Mutating an antibody Fv against the cobalamin biosynthesis protein CbiX

The target was CbiX from Oceanospirillum, possibly a single domain of it: MQQQKKVLVLLAHGSRDPRWQEPFHQLTQQITESQNNPVYLAFMELCSPSLEEVVAQVDSQQYQQLEIIPLFFSAGRHLRHDVPQQIEELARKYPQLSIHLQGPIGLHPKMTQTLTELIQDM

The starting heavy and light variable domains, each numbered sequentially, were: VH: EVQLVESGGGLVQPGGSLRLSCAASGYEFDLNIINWVRQAPGKGLEWVGRIFTFSGFAQYSGKFKGRFTISADTSKNTAYLQMNSLRAEDTAVYYCARLHPFDFFPERVWGQGTLVTVSS VL: DIQMTQSPSSLSASVGDRVTITCRSSQSLLSVTGNNYLEWYQQKPGKAPKLLIYKASTLESGVPSRFSGSGSGTDFTLTISSLQPEDFATYYCFQIYDNPLTFGQGTKVEIK

The two are predicted to dock like this:
């Protein structure tokens, strides 16, 4: 058996307001249903679960590869400093995990294409 | 612009020790993941290990288990490769390189290398 | 550990030739998001390696368009569509999917 256990982590900024959080939970559910790998939602701050809490859960279930997608429109200070620092600490704490960080979803070419099409239909 | 400069190479006897330095310079001293890569004369590239400079956590190829230690001094923007119990087969050019697993930071920075010769 | 095997070990070619180098990994390099964490490097004698291709098929900025990468999972190819004099070098594949990181053994491209 050569298949590595893999997990997707969606990373959002966070808010104490549950109404702000709810669309992310719904998106996570939809993404989970559209593919075969586990999908987790983590928040940078202000609400649970944090990235560290999600990674601890992922590690306890013996996953080996973790890919983080920031649900951000662009690469601000969180993605240039805060998230890299957290990942360095997580790599130390969970050395068996291979952690990869994607660029922000908002900069993906398909996101630009989708937004263009939506605006055309208005 | 970030630059990496290796230093500390030279001639050393079998069984000896040597410490290599990898000094980072330039205006952007962001989080670094500093890798050590070596190349024996006429041979291919070989990954030695890396250090996550913010956390101080180091990882190694199993080939170098217990003989090599990677460390960093963030106050000097310098990573180190401590090599002990050196053997003739450790003769190589040693490169340091900044290689990130982060997509939006695709910058790859390599030093010019420093030669280590292990010979009687 | 993920073993990387390149083929051929060396080849001779003329300027203008199409050159194809293959790289096979012992495990899949394909991530949950469909990225292949494989890179191609070029190295000339006495110089540090230079990144050509990352994520198996994405061309690094400033690299000529005659270079292309393809493949997924365990089988990858670097193609030089029309070899130029500056392309005589050794080429390495490199996986950054999992620790420890590993290089292929290299493919030397020589002038015929």
């Amino acid at each position: 058996m050569q298949q590595q256990k893999k997990v997707l982590v969606l990373l959002a900024h966070g808010s104490r307001d549950p109404r702000w959080q709810e669309p992310f939970h719904q998106l996570t559910q939809q993404i989970t249903e559209s593919q075969n790998n586990p999908v987790y939602l983590a928040f940078m701050e202000l609400c649970s679960p944090s990235l560290e809490e999600v990674v601890a859960q992922v590690d306890s279930q013996q996953y080996q590869q973790l890919e983080i997608i920031p649900l951000f429109f662009s690469a601000g200070r969180h993605l240039r400093h805060d998230v890299p620092q957290q990942i360095e600490e997580l790599a130390r704490k969970y050395p068996q995990l291979s952690i990869h960080l994607q660029g922000p979803i908002g900069l993906h070419p398909k996101m630009t294409q989708t937004l263009t099409e939506l605006i055309q239909d208005m | 612009e970030v630059q990496l400069v290796e230093s500390g190479g030279g001639l050393v006897q079998p069984g000896g020790s040597l410490r290599l330095s990898c000094a980072a310079s330039g205006y952007e001293f962001d989080l670094n993941i500093i890798n050590w890569v070596r190349q024996a004369p006429g041979k291919g590239l070989e990954w030695v290990g890396r250090i996550f400079t913010f956390s101080g956590f180091a990882q190694y190829s199993g080939k170098f288990k217990g003989r090599f230690t990677i460390s960093a001094d963030t106050s000097k923007n310098t990573a180190y490769l401590q090599m002990n119990s050196l053997r003739a087969e450790d003769t190589a050019v040693y490169y340091c390189a900044r290689l990130h697993p982060f997509d939006f930071f695709p910058e790859r920075v390599w030093g010019q290398g420093t030669l280590v010769t292990v010979s009687s | 550990d993920i073993q990387m095997t390149q083929s051929p070990s060396s080849l001779s070619a003329s300027v203008g030739d199409r050159v194809t180098i293959t790289c096979r990994s012992s495990q899949s390099l394909l991530s949950v998001t469909g990225n292949n964490y494989l890179e191609w490097y070029q190295q000339k004698p006495g110089k540090a390696p230079k990144l050509l291709i990352y994520k198996a098929s994405t061309l690094e900025s400033g690299v000529p368009s005659r270079f292309s990468g393809s493949g997924s999972g365990t089988d990858f190819t670097l193609t030089i569509s029309s070899l130029q004099p500056e392309d005589f070098a050794t080429y390495y594949c490199f996986q950054i999917y999992d620790n420890p990181l590993t290089f292929g053994q290299g493919t030397k491209v020589e002038i015929k």

All structures and effects described here were computed predictions of the interface, not measurements.

The first round combined heavy Leu31Thr and Phe54His. Both original residues lay against a target helix, the leucine on Pro84 and Gln85 and the phenylalanine on Gln85, Glu88 and Glu89. The variant scored above the starting design and became the baseline. Heavy Thr31 packed on target His81, while heavy His54 kept the phenylalanine's contacts and added a hydrogen bond to target Gln85. A ring that can both pack and hydrogen bond plausibly suited this polar surface, although the two mutations shared the credit.

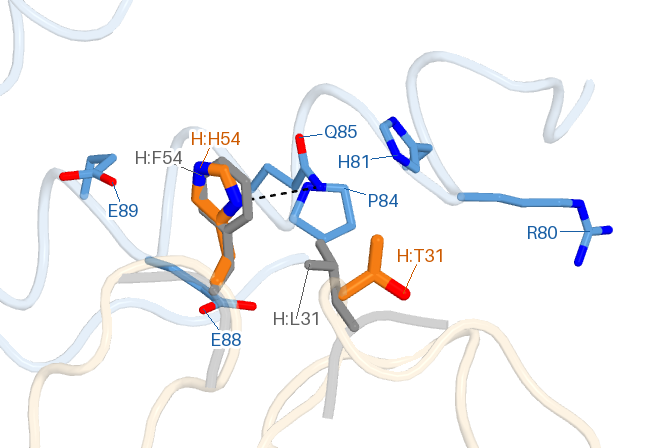
Heavy Phe54His and Leu31Thr near target His81, Pro84, Gln85, Glu88 and Glu89, with old side chains gray, new ones orange and target residues blue. Only one of the repeated predictions is pictured each time, with dashes for its possible hydrogen bonds; the text counts only contacts that most of the models share.

Round two made heavy Phe57Trp, heavy Asp103Gln and light Leu30Trp. The phenylalanine rested on target Ala91, Arg92 and Pro95. The aspartate packed on target Gln102 and paired backbones with Leu101, and the leucine's backbone bonded to target Lys6. This combination fell far below the baseline and was dropped. No reliable binding arrangement was predicted, so there were no new contacts to inspect. All three side chains had grown, making crowding a possible cause.

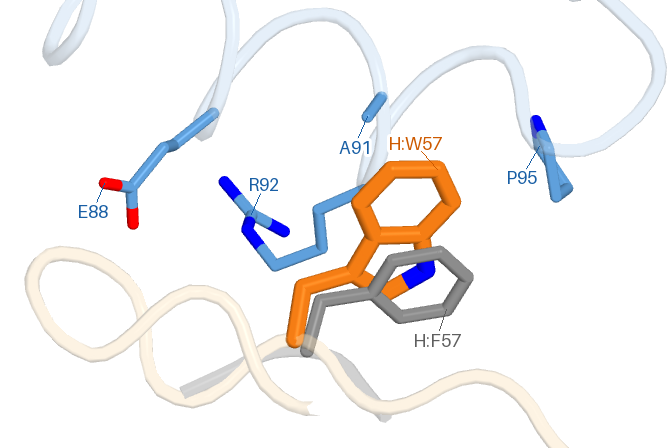
Heavy Phe57Trp, overlaid on the earlier pose, with target Glu88, Ala91, Arg92 and Pro95.

Next came heavy Phe52Tyr with light Asn99Val and Pro100Val. The phenylalanine packed on target Glu88 and Ala91, the asparagine grazed target Ser98, and the proline had no lasting contact. Scoring above the baseline, the variant took its place. The tyrosine kept the same partners, light Val99 packed on target Ser98, and light Val100 made no steady contact. Heavy Gln59 gained a hydrogen bond to the backbone of target Pro95, and heavy Pro101 settled on target His100, though a few light-chain hydrogen bonds disappeared. The benefit may have come partly from reseating neighboring loops.

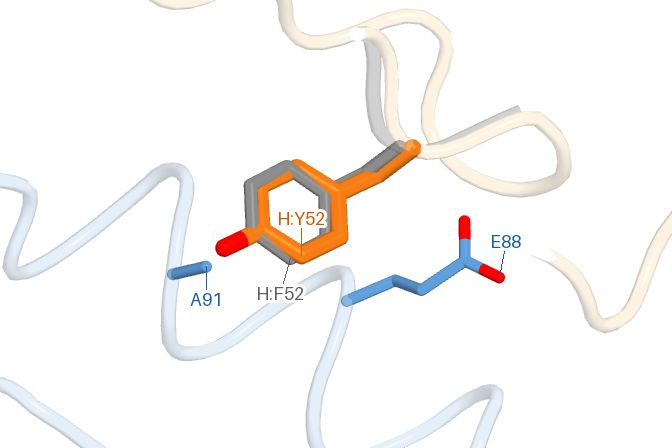
Heavy Phe52Tyr beside target Glu88 and Ala91.

The fourth round introduced heavy Asp30Glu with light Thr33Asn and Tyr37Asp. The aspartate only brushed the target helix. Both light residues hydrogen bonded to Glu67 on a target strand, with the threonine also packing on Ile69 and the tyrosine reaching His100 and Gln102. The result scored far below the baseline. Heavy Glu30 remained peripheral, light Asn33 bonded only to target Gln102, and light Asp37 engaged target His100 but brought a negative charge close to Glu67. Replacing that glutamate's hydrogen-bond partners with a like charge probably accounted for much of the loss.

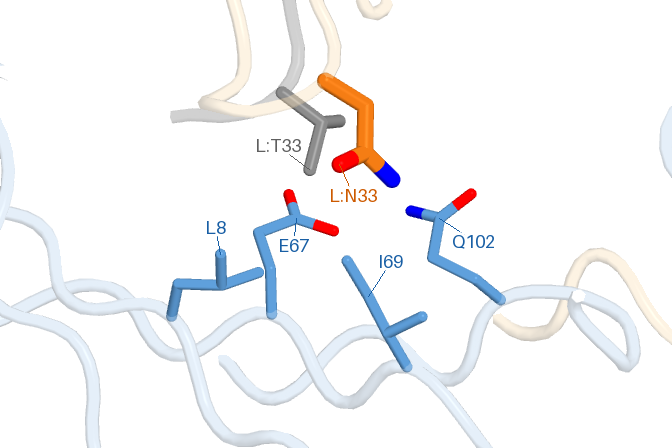
Light Thr33Asn with target Leu8, Glu67, Ile69 and Gln102.

Round five tested light Ser31Gln, Val32Asp and Tyr97Asn. The serine bonded to target Glu67, the valine nestled among target Lys6, Val7, Leu8, Asn37 and Glu67, and the tyrosine lay on target Gln65. The variant scored below the baseline. The glutamine bonded to target Gln65 and the aspartate to target Asn37, while light Asn97 made only backbone bonds. These polar contacts apparently did not repay the lost packing, particularly on the nonpolar target Val7 and Leu8.

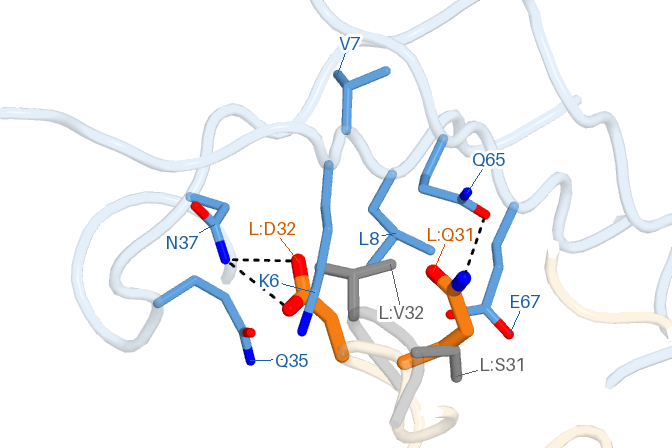
Light Val32Asp and Ser31Gln among target Lys6, Val7, Leu8, Asn37, Gln65 and Glu67.

Heavy Phe57Asn and light Ser31Thr followed, altering the ring on target Ala91, Arg92 and Pro95 and the serine bonded to target Glu67. This pair also came in below the baseline. The threonine preserved the serine's bond, but the asparagine reached only target Arg92. Heavy Gln59 lost its bond to target Pro95, and light Tyr37 let go of target Glu67. A small amide was probably a poor cover for the alanine and proline at the helix end.

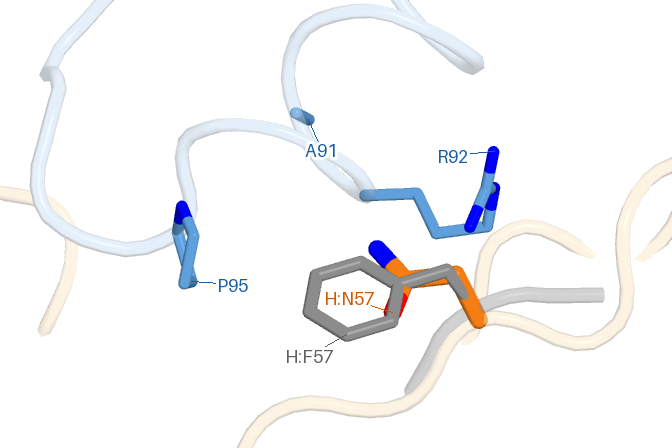
Heavy Phe57Asn with target Ala91, Arg92 and Pro95.

In round seven, heavy Ser55Tyr and Phe57Leu accompanied light Leu30Phe. The serine sat against target Glu88, the phenylalanine covered the helix end, and the leucine's backbone bonded to target Lys6. The design scored far below the baseline and yielded no dependable model of the complex. There may have been too little room for tyrosine beside the helix, but either other mutation could have contributed.

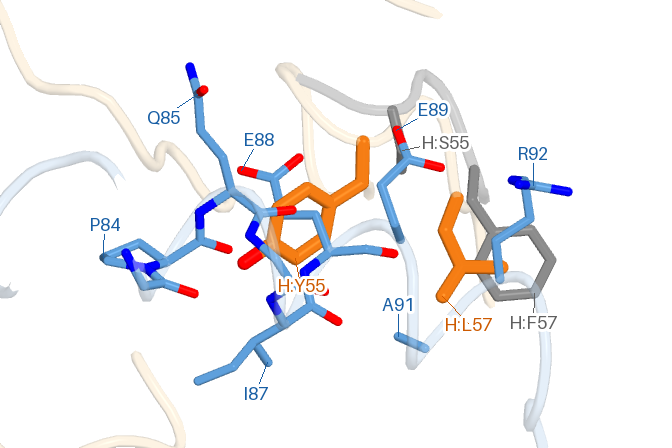
Heavy Ser55Tyr and Phe57Leu, overlaid on the earlier pose, along the target stretch from Val83 to Arg92.

The eighth round made heavy Thr53Ile, heavy Phe102Leu and light Ser31Val. The threonine's backbone bonded to target Glu88, the phenylalanine packed on target Ile87 and Leu101, and the serine bonded to target Glu67. Together the mutations scored below the baseline. The isoleucine lost the backbone bond, and the valine packed on target Gln65 and Glu67 without bonding to either. Heavy Leu102 kept target Ile87 but traded Leu101 for Ile99. Lost hydrogen bonds and a smaller hydrophobic side chain were both plausible costs.

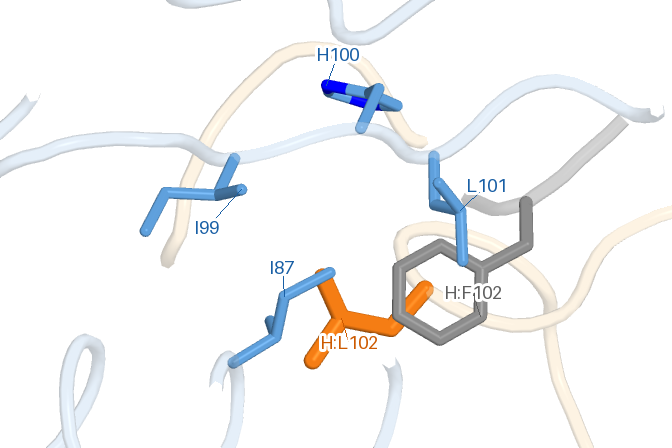
Heavy Phe102Leu with target Ile87, Ile99, His100 and Leu101, the old binder overlaid on the new pose.

Round nine brought heavy Ser55Asn, heavy Phe102Thr and light Asp98Tyr. The serine adjoined target Glu88, the phenylalanine bridged target Ile87 and Leu101, and the aspartate scarcely reached target Ser98. The variant landed far below the baseline. The asparagine bonded to the backbone of target Glu88 and packed on Arg92, and the tyrosine found target Gln4 and Gln65. The threonine, however, made only glancing contact with target Leu101. Leaving that hydrophobic patch uncovered was the likeliest cost, compounded by lost helix hydrogen bonds from heavy Thr53 and His54.

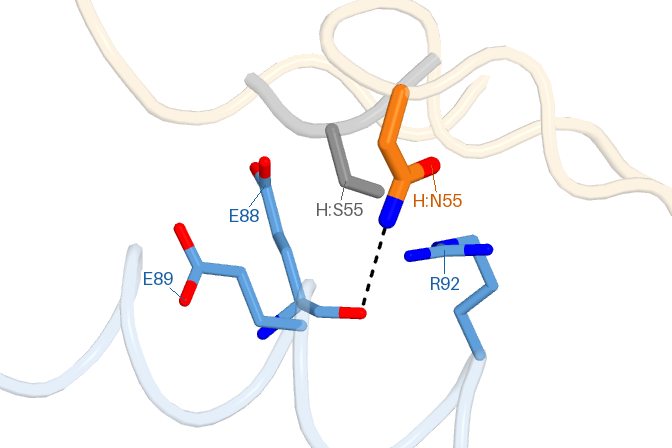
Heavy Ser55Asn with target Glu88, Glu89 and Arg92.

The tenth round restored two starting residues through heavy His54Phe and light Val99Asn. The histidine hydrogen bonded to target Gln85, and the valine packed on target Ser98. The double reversion scored below the baseline. The phenylalanine packed on the helix but could not make the histidine's side-chain bond. The asparagine gained bonds to target Pro95, Leu97 and Ser98, yet heavy Gln59 and Pro101 lost their holds on target Pro95 and His100. The result suggested that at least one of the two earlier mutations mattered.

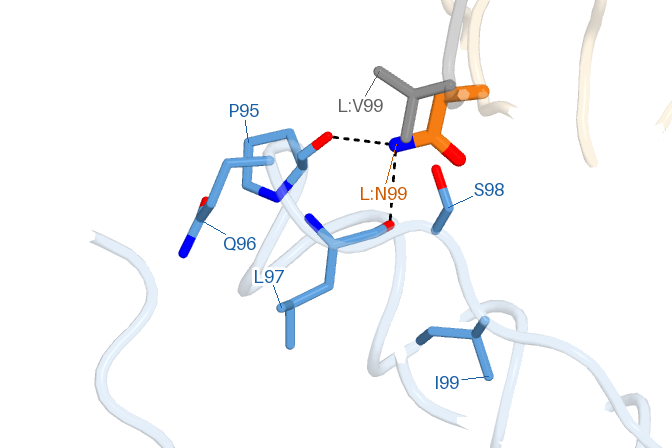
Light Val99Asn alongside target Pro95, Gln96, Leu97, Ser98 and Ile99.

Round eleven combined heavy Glu28Ser, Phe102Trp and Asp103Ile. The glutamate skimmed target His81, the phenylalanine occupied target Ile87 and Leu101, and the aspartate paired backbones with Leu101 while touching Gln102. The variant scored about level with the baseline and was not adopted. The serine had no steady contact. The tryptophan covered the hydrophobic patch and extended to target Pro84, whereas the isoleucine kept target Gln102 but lost the backbone pairing. A larger ring seemed tolerable, though gains and losses may have canceled.

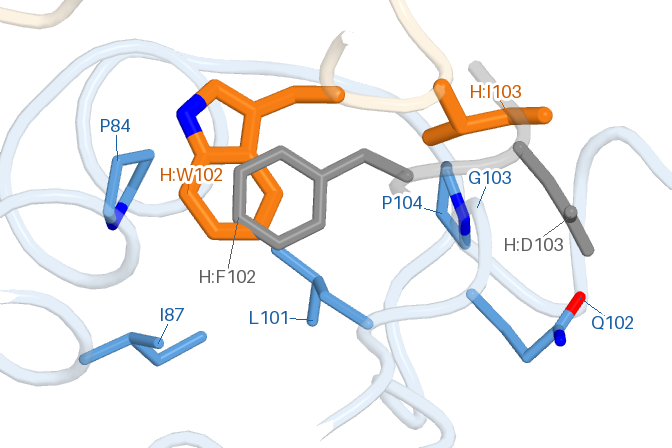
Heavy Phe102Trp and Asp103Ile with target Pro84, Ile87, Leu101, Gln102 and Gly103.

Heavy Thr31Val and light Ser31Asn made up round twelve. The threonine packed on target His81 and Gln85, and the serine bonded to target Glu67. The pair scored above the baseline and was carried forward. The valine, similar in shape to threonine, kept the same partners. The asparagine bonded to target Gln65 while packing on Glu67, and nearby light Val32 and Asn35 regained bonds to target Glu67 and Gln102. A better-connected loop may have helped, but glutamine had also reached Gln65 in round five, so that bond alone did not ensure a gain.

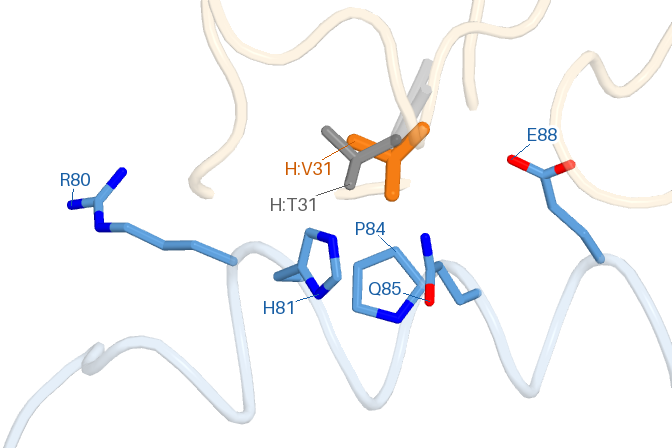
Heavy Thr31Val with target Arg80, His81, Pro84, Gln85 and Glu88.

Round thirteen applied heavy Asp30Asn, heavy Ser55Leu and light Thr33Gly. The aspartate lay at the edge of the helix contact, the serine hydrogen bonded to target Glu88 and packed on Glu89, and the threonine held target Glu67 and Ile69. The variant scored far below the new baseline, with no trustworthy placement on the target. Removing hydroxyl groups from both the helix contact and the strand contact may have loosened the two together.

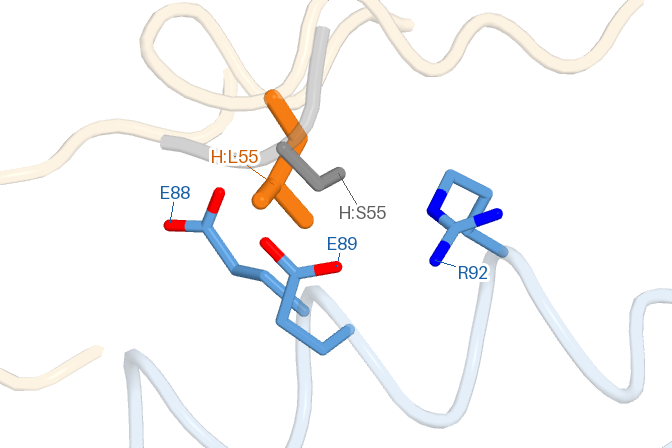
Heavy Ser55Leu, overlaid on the earlier pose, with target Glu88, Glu89 and Arg92.

Light Asn31Asp and Tyr97Glu came next. The asparagine contacted target Gln65 and Glu67, and the tyrosine packed on target Gln4 and Gln65. Here too the score was far below the baseline, and the binding arrangement was uncertain. Both mutations added negative charge, one directly beside target Glu67, so repulsion was a reasonable explanation, along with loss of the tyrosine's packing.

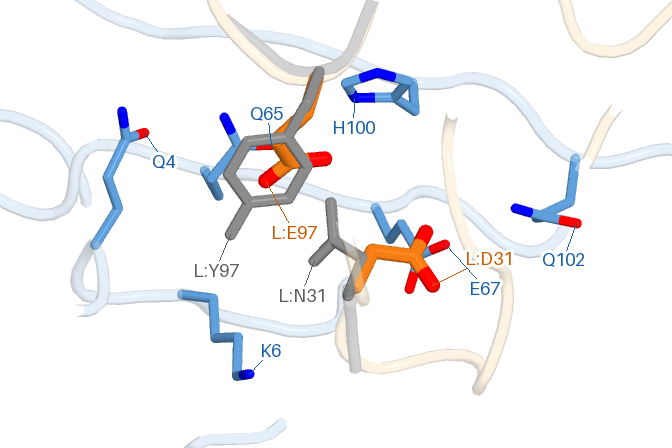
Light Tyr97Glu and Asn31Asp, overlaid on the earlier pose, with target Gln4, Lys6, Gln65, Glu67 and His100.

Round fifteen joined heavy Ser55Leu and Phe104Met with light Ile96Val. The serine bonded to target Glu88, the phenylalanine spanned target Leu79, Arg80 and Leu101 through Gly103, and the isoleucine's backbone bonded to target His100. The design scored far below the baseline and could not be positioned with confidence. Flexible methionine may have replaced the broad ring poorly, but heavy Ser55Leu, shared with round thirteen, was equally suspect.

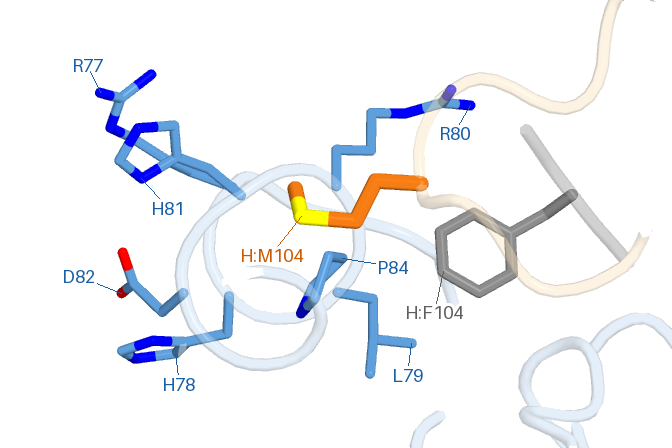
Heavy Phe104Met, overlaid on the earlier pose, near target Leu79, Arg80, His81 and Pro84.

The best design overall was that of round twelve, which scored far above the start and had a confidently predicted interface. It carried heavy Leu31Val, Phe52Tyr and Phe54His with light Ser31Asn, Asn99Val and Pro100Val.

Its sequences were: VH: EVQLVESGGGLVQPGGSLRLSCAASGYEFDVNIINWVRQAPGKGLEWVGRIYTHSGFAQYSGKFKGRFTISADTSKNTAYLQMNSLRAEDTAVYYCARLHPFDFFPERVWGQGTLVTVSS VL: DIQMTQSPSSLSASVGDRVTITCRSSQSLLNVTGNNYLEWYQQKPGKAPKLLIYKASTLESGVPSRFSGSGSGTDFTLTISSLQPEDFATYYCFQIYDVVLTFGQGTKVEIK

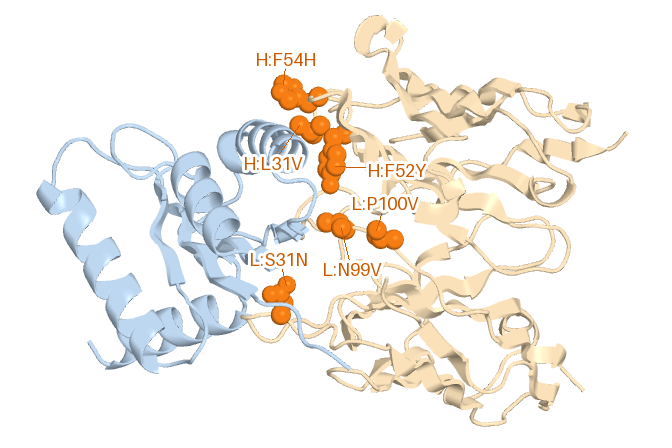
The final complex, with the target pale blue, the binder pale orange and side chains differing from the start as orange spheres.

Because mutations always came in groups, the preferences at individual positions remained inferences. Along the target helix, the predictions favored valine at heavy 31, tyrosine at heavy 52, a hydrogen-bonding histidine at heavy 54 facing target Gln85, and a small serine at heavy 55 against target Glu88. They favored aromatic cover on nonpolar patches: heavy Phe57 on target Ala91 and Pro95, phenylalanine or possibly tryptophan at heavy 102 on target Ile87 and Leu101, and heavy Phe104 on target Leu79 and Leu101.

On the target strands, the predictions favored neutral hydrogen-bond donors around Gln65, Glu67 and Gln102, supplied by light Asn31, Thr33, Asn35 and Tyr37, with packing from light Val32, Tyr97 and Val99. They disfavored acidic side chains near target Glu67, anything larger than serine at heavy 55, aromatic rings at light 30, and trading broad packing contacts for small polar side chains.